Substitutions in a minibinder against an Acinetobacter DUF4054 protein

The surface this binder covers on its target, a DUF4054 domain-containing protein from Acinetobacter, is made mostly of loops, with helix and strand at its edges. It offers a leucine, a phenylalanine and several tyrosines among acidic side chains. Structures and effects on binding all come from computation, with no experiment behind them.

Target sequence, possibly one domain of the protein: MNQESIMKVYEVGAFEKYEEGFHAFYRTLDKAKALRLCEKVQEHMLKIPKIDLSASDEEYKAHMEVCALTDKEFKNSTGVDLSLSDYANGFYEIQVHGFDLD

Starting binder, 88 residues: SKKKELLREMVKLVPKEELVKILEDVLAEVERVNAEEGLRNAERVFGAKSPARGEVVSKIKNFIEEQGLNSTEKVIGLLKQLIDVAKQ

In the starting model, binder helix 1 lies against the target's Leu53 and Tyr60 and forms salt bridges to its Glu16 and Asp57. Helix 5 covers the target's Tyr18, Gly90 and Phe91. Each mutant is made from the running best, initially this design, and compared with it. Substitutions always refer to the binder.

The Val11Tyr + Val85Met + Ala86Met mutant is thought to leave the binder less able to bind the target. Originally, Val11 rests on the target's Leu53, Ala86 grazes it, and Val85 covers the target's Gly90 and Phe91. The mutant cannot be placed reliably, so its contacts are unknown. Three larger side chains may crowd the interface, but none can be singled out.

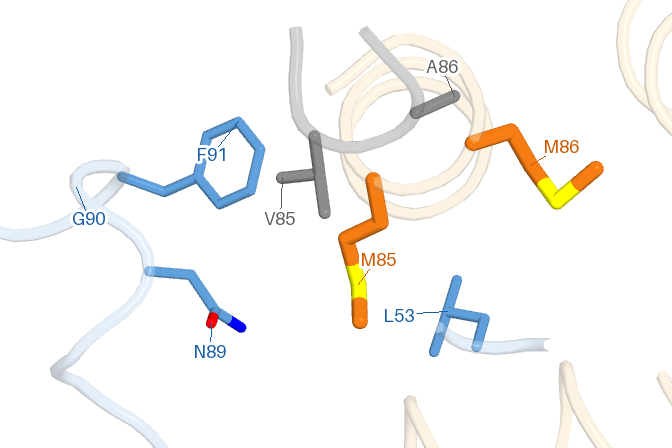
Val85Met and Ala86Met near target Leu53, Gly90 and Phe91, with old side chains in gray, new ones in orange and target residues in blue. Here and below, any dashes link polar atoms that lie close in one sampled model; the text counts only contacts that most of the models share.

According to the prediction, Lys4Phe binds the target better than the running best. In helix 1, Lys4 touches only the target's Leu53, whereas the phenylalanine also reaches its Ile51, Tyr60 and Asn89. This largely nonpolar patch probably suits a hydrophobic ring better than a charged chain. The substitution is carried forward.

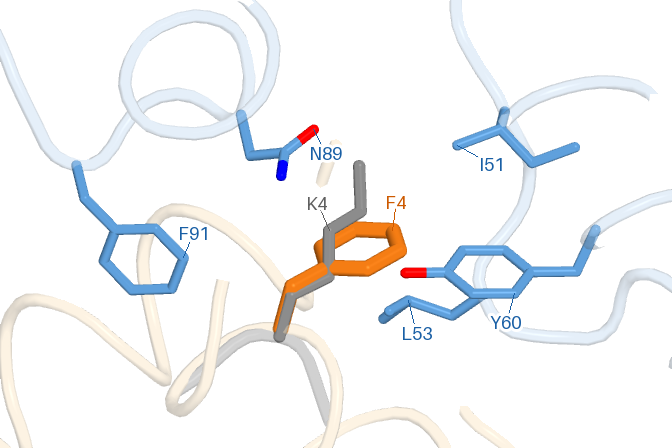
Lys4Phe beside target Ile51, Leu53, Tyr60 and Asn89.

For Leu7Val, predicted affinity is diminished versus the running best. Both side chains meet the target's Leu53, but with valine the neighboring binder Arg8 loses its hold on that residue, and Phe4 leaves the target's Asn89. New contacts elsewhere do not compensate. The shorter, branched side chain may seat helix 1 less well.

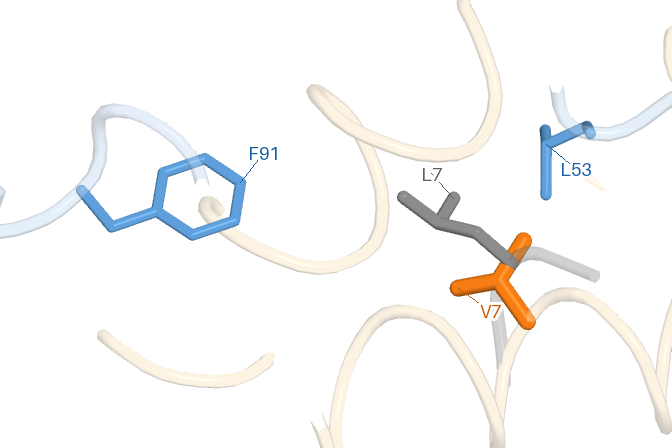
Leu7Val beside target Leu53 and Phe91.

Leu7Phe + Gly77Ala + Asp84Ser is expected to leave the binder far less able to bind. Beforehand, Leu7 contacts the target's Leu53, Gly77 skims its Tyr18, and Asp84 hydrogen-bonds to that tyrosine and lies against it. No dependable bound arrangement emerges for the mutant. Crowding at positions 7 or 77 and lost contact at 84 are all possible causes.

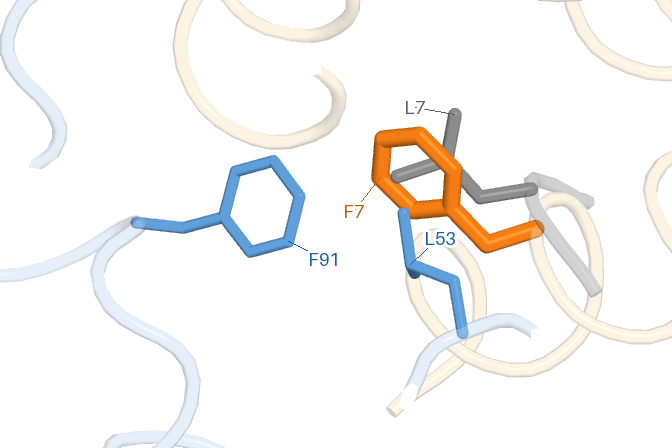
Leu7Phe beside target Leu53 and Phe91.

The prediction has Gln81Ala binding far better than the running best. In helix 5, the glutamine hydrogen-bonds to the backbone of the target's Lys17 and touches its Tyr18, Glu19 and Phe91. Alanine keeps only the aromatic contacts, while binder Leu7 now reaches the target's Phe91 and Ser1 meets its Asp86. A small side chain seemingly lets the helices settle closer to the target, which outweighs the lost hydrogen bond. Ala81 is kept.

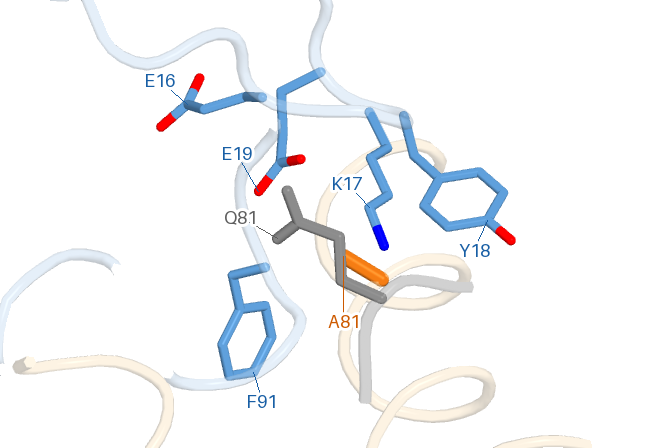
Gln81Ala among target Lys17, Tyr18, Glu19 and Phe91.

With Val14Leu + Leu82Met + Ala86Ile, computed affinity improves over the running best. Position 14 makes no lasting target contact either way, and Met82 rests on the target's Phe91 as leucine does. Ile86 sits firmly against the target's Leu53, which alanine hardly reaches, and binder Lys16 gains a salt bridge to target Asp52. Fuller burial of Leu53 is a plausible explanation, although the three effects cannot be separated. All three substitutions are carried forward.

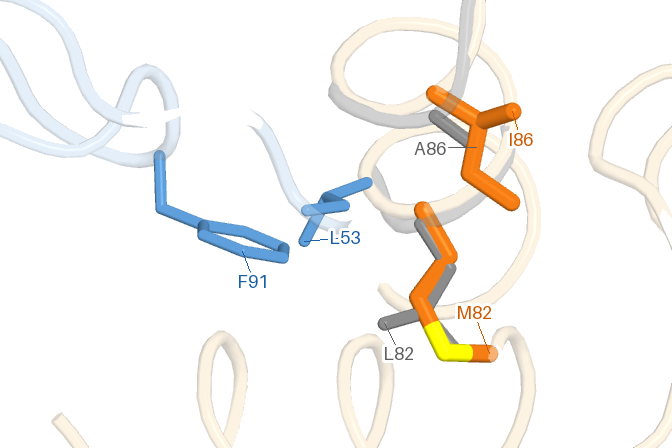
Leu82Met and Ala86Ile beside target Leu53 and Phe91.

Lys3Met is thought to leave the binder much less able to bind. Lys3, in helix 1, forms salt bridges with the target's Glu16 and Glu19, lies along its Phe91 and Tyr92, and hydrogen-bonds to Tyr92. Methionine holds none of these steadily, and binder Ser1 and Leu7 lose contacts too. Its length is similar, so the missing positive charge is the likely cause.

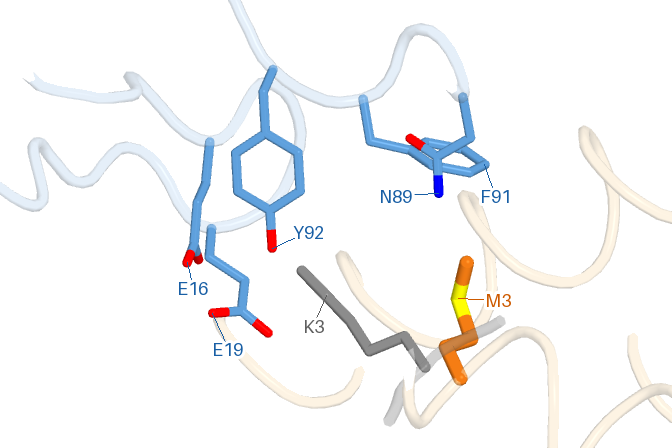
Lys3Met near target Glu16, Glu19, Phe91 and Tyr92.

According to the prediction, Ala81Glu binds far worse than the running best. The glutamate still touches the target's Tyr18 but gives up Phe91 and brings a negative charge close to the target's Glu16. Binder Leu7 also loses Phe91. Charge repulsion probably adds to the cost of bulk already suggested by glutamine here.

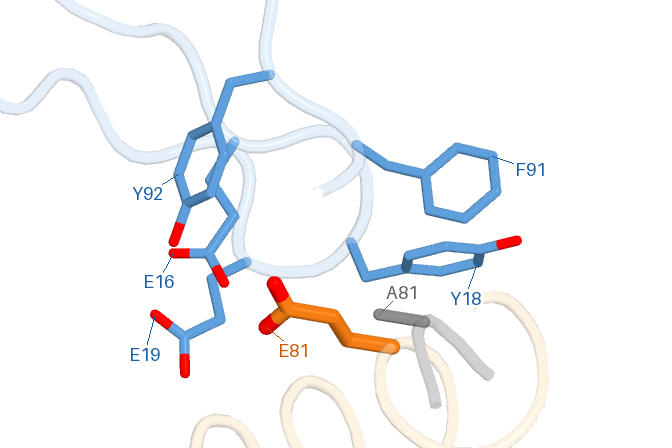
Ala81Glu near target Glu16, Tyr18 and Phe91.

For Ser1Asn + Lys16Arg + Leu78Phe, modelled affinity is diminished. Ser1 touches the target's Asp86 and hydrogen-bonds to its Asn89; asparagine touches both and bonds instead to the Asp86 backbone and Tyr92. Arg16 keeps the salt bridge to target Asp52 and adds a hydrogen bond to Ser54, while position 78 stays at the fringe of target Glu19. Binder Lys3 loses its bond to Tyr92, and Val11 its contact with target Ser54. These losses may offset the new bonds, but no single substitution can be blamed.

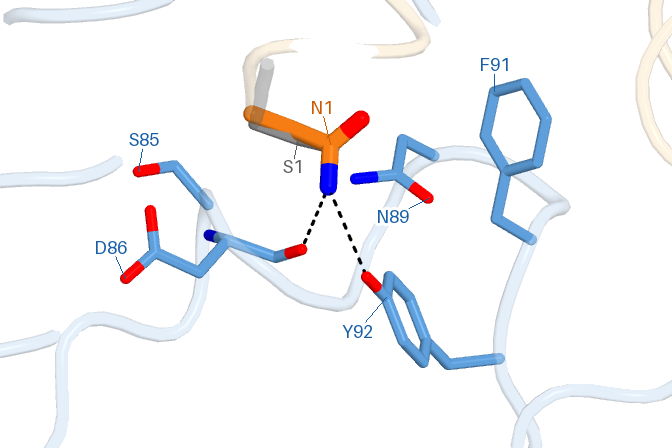
Ser1Asn near target Asp86, Asn89 and Tyr92.

Lys3Ile is expected to leave the binder far less able to bind. Isoleucine retains contact with the target's Phe91 but loses Tyr92 and the salt bridges to Glu16 and Glu19. Together with the methionine result, this suggests that nonpolar contact cannot replace a positive charge beside these glutamates.

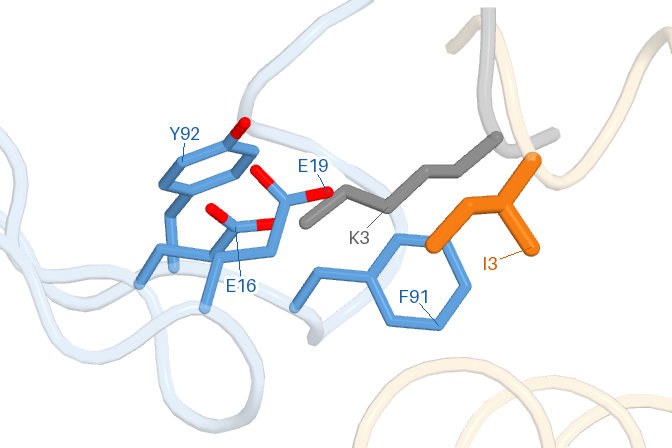
Lys3Ile near target Glu16, Glu19, Phe91 and Tyr92.

The prediction has Glu73Lys binding about as well as the running best. Glu73, in helix 5, has no persistent target contact, and lysine only brushes the target's Glu20. The charges are complementary but probably too loosely paired to matter. Glu73 stays.

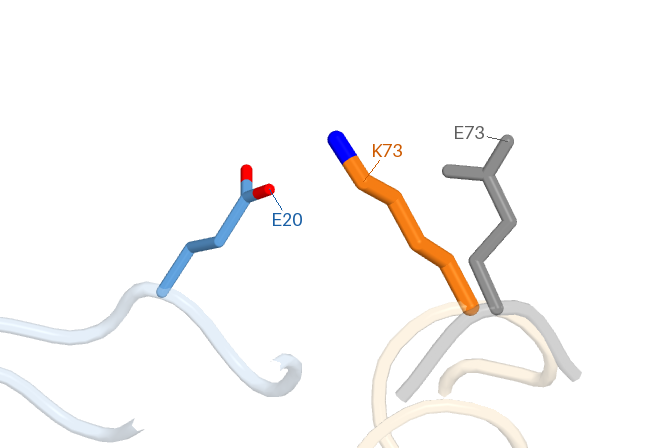
Glu73Lys near target Glu20.

With Phe4Ile, predicted affinity is roughly retained. Isoleucine meets the target's Ile51, Leu53, Tyr60 and Asn89, as phenylalanine does, and adds Phe91. Elsewhere, binder Lys3 no longer lies along target Tyr92, and Lys16 loses its salt bridge to Asp52. An aromatic ring appears unnecessary at position 4, though the running best keeps it.

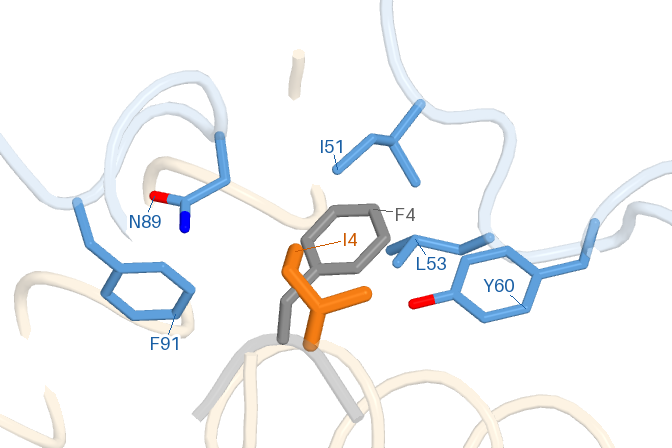
Phe4Ile among target Ile51, Leu53, Tyr60, Asn89 and Phe91.

Gly77Arg is thought to leave the binder much less able to bind. The glycine, in helix 5, only skims the target's Tyr18 and Glu19. Arginine lies against Tyr18 and hydrogen-bonds to its backbone, but binder Lys80 loses that tyrosine and Lys3 stops lying along target Tyr92. The long side chain may wedge the helix away from this loop.

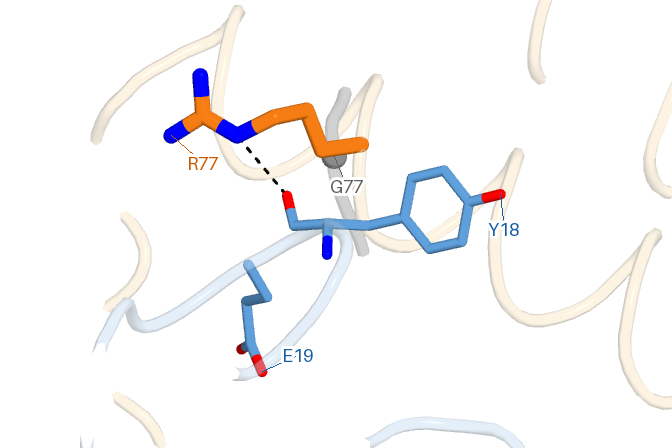
Gly77Arg beside target Tyr18 and Glu19.

According to the prediction, Phe4Val binds much as the running best does, and it is not adopted. Valine keeps the target's Ile51 and Asn89 but no longer reaches its Leu53 or Tyr60. The contacts do not explain why this costs so little. With phenylalanine, isoleucine and valine comparable, nonpolar character seems to matter more here than size.

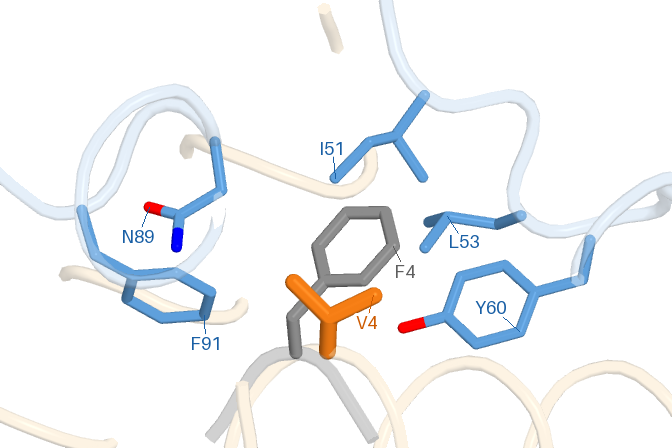
Phe4Val near target Ile51, Leu53, Tyr60 and Asn89.

For Lys74Glu, computed affinity is essentially retained. Either side chain makes only glancing contact with the target's Glu19, while binder Glu5 picks up target Tyr60 in the mutant. This helix 5 position is probably too peripheral for its charge to count, and Lys74 remains.

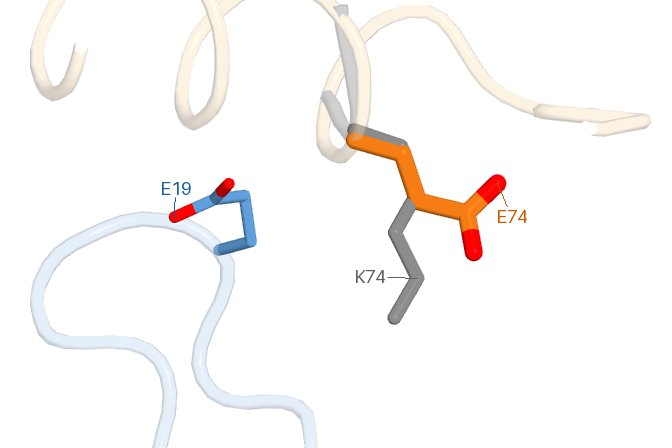
Lys74Glu near target Glu19.

Asp84Ile is expected to leave the binder less able to bind. Both side chains rest against the target's Tyr18. With isoleucine, binder Gln88 gains a hydrogen bond to that tyrosine and Lys80 loses contact with it. The exchange does not clearly explain the decline, though this edge of the interface may prefer a polar residue.

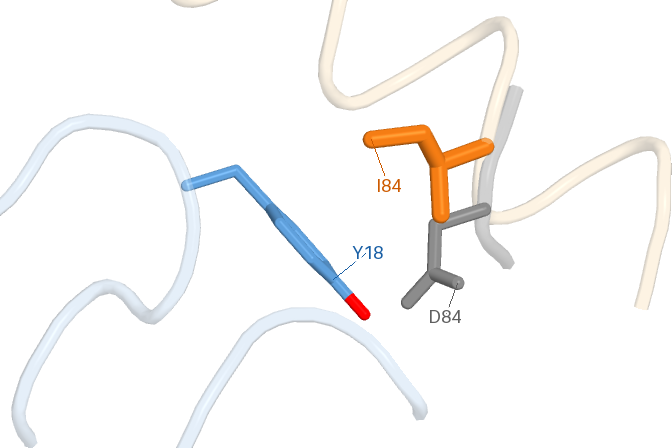
Asp84Ile beside target Tyr18.

The prediction has Ser1Asn + Glu55Lys + Leu78Phe binding worse than the running best. Asn1 hydrogen-bonds to the target's Asp86 but lacks the serine's bond to Asn89. Position 55, in helix 4, has no stable target contact with either residue, and position 78 still hardly reaches target Glu19. Binder Lys3 loses Tyr92 altogether. Both mutants containing Ser1Asn and Leu78Phe break this lysine's hydrogen bond to Tyr92, which casts suspicion on the pair without isolating either member.

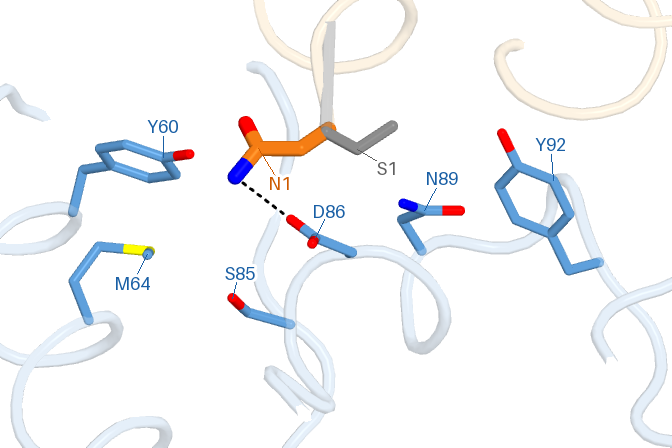
Ser1Asn near target Asp86, Asn89 and Tyr92.

With Arg8Met, modelled affinity is about unchanged. Arg8, in helix 1, forms a salt bridge with the target's Asp57, hydrogen-bonds to the backbone of its Leu53 and Ala55, and lies against Leu53 and Tyr60. Methionine gives up the polar bonds but covers Leu53, Ala55 and Tyr60. Nonpolar contact may make up the difference, since exposed polar bonds compete with water. Arg8 stays.

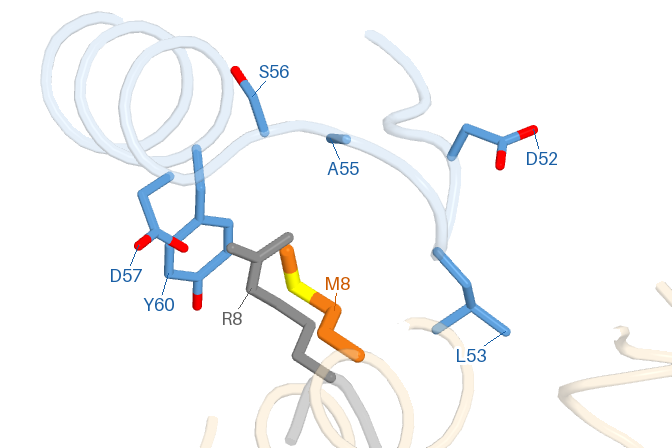
Arg8Met near target Leu53, Ala55, Asp57 and Tyr60.

The best design overall carries Lys4Phe + Val14Leu + Gln81Ala + Leu82Met + Ala86Ile. It is predicted to bind far better than the starting design, and its interface is modelled with confidence.

Final binder: SKKFELLREMVKLLPKEELVKILEDVLAEVERVNAEEGLRNAERVFGAKSPARGEVVSKIKNFIEEQGLNSTEKVIGLLKAMIDVIKQ

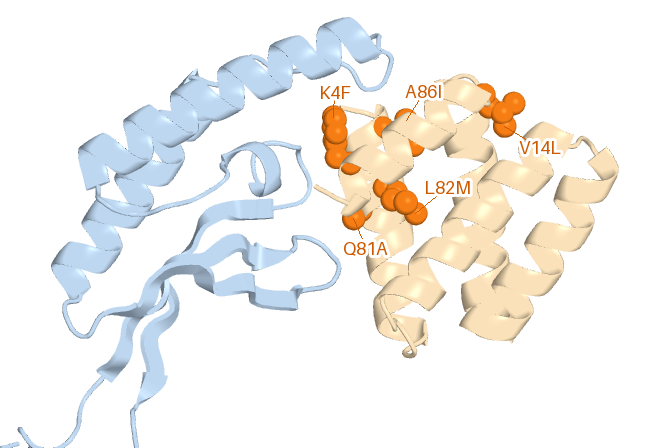
The final complex, with the target in pale blue, the binder in pale orange and side chains that differ from the start as orange spheres.

For this target, the predictions favor nonpolar cover of Leu53 and Phe91 by binder helices 1 and 5. Binder position 4 does well with phenylalanine, isoleucine or valine, and position 7 prefers leucine to valine. Val11 and Ile86 complete the cover of the target's Leu53, and Met82 and Val85 that of its Phe91, although their individual contributions are untested.

The clearest predicted needs are lysine at binder position 3, facing the target's Glu16, Glu19 and Tyr92, and little bulk opposite its Tyr18, with alanine at 81 and glycine at 77. Aspartate is favored over isoleucine at 84. Position 8 accepts arginine or methionine, and charge reversal at 73 or 74 makes little difference.

The predictions argue against a nonpolar residue at binder position 3, glutamine or glutamate at 81, arginine at 77, and enlarging positions 11, 85 and 86 together. They also discourage adding hydrogen bonds for their own sake, since several mutants gain one while disturbing neighboring contacts and are predicted to bind worse.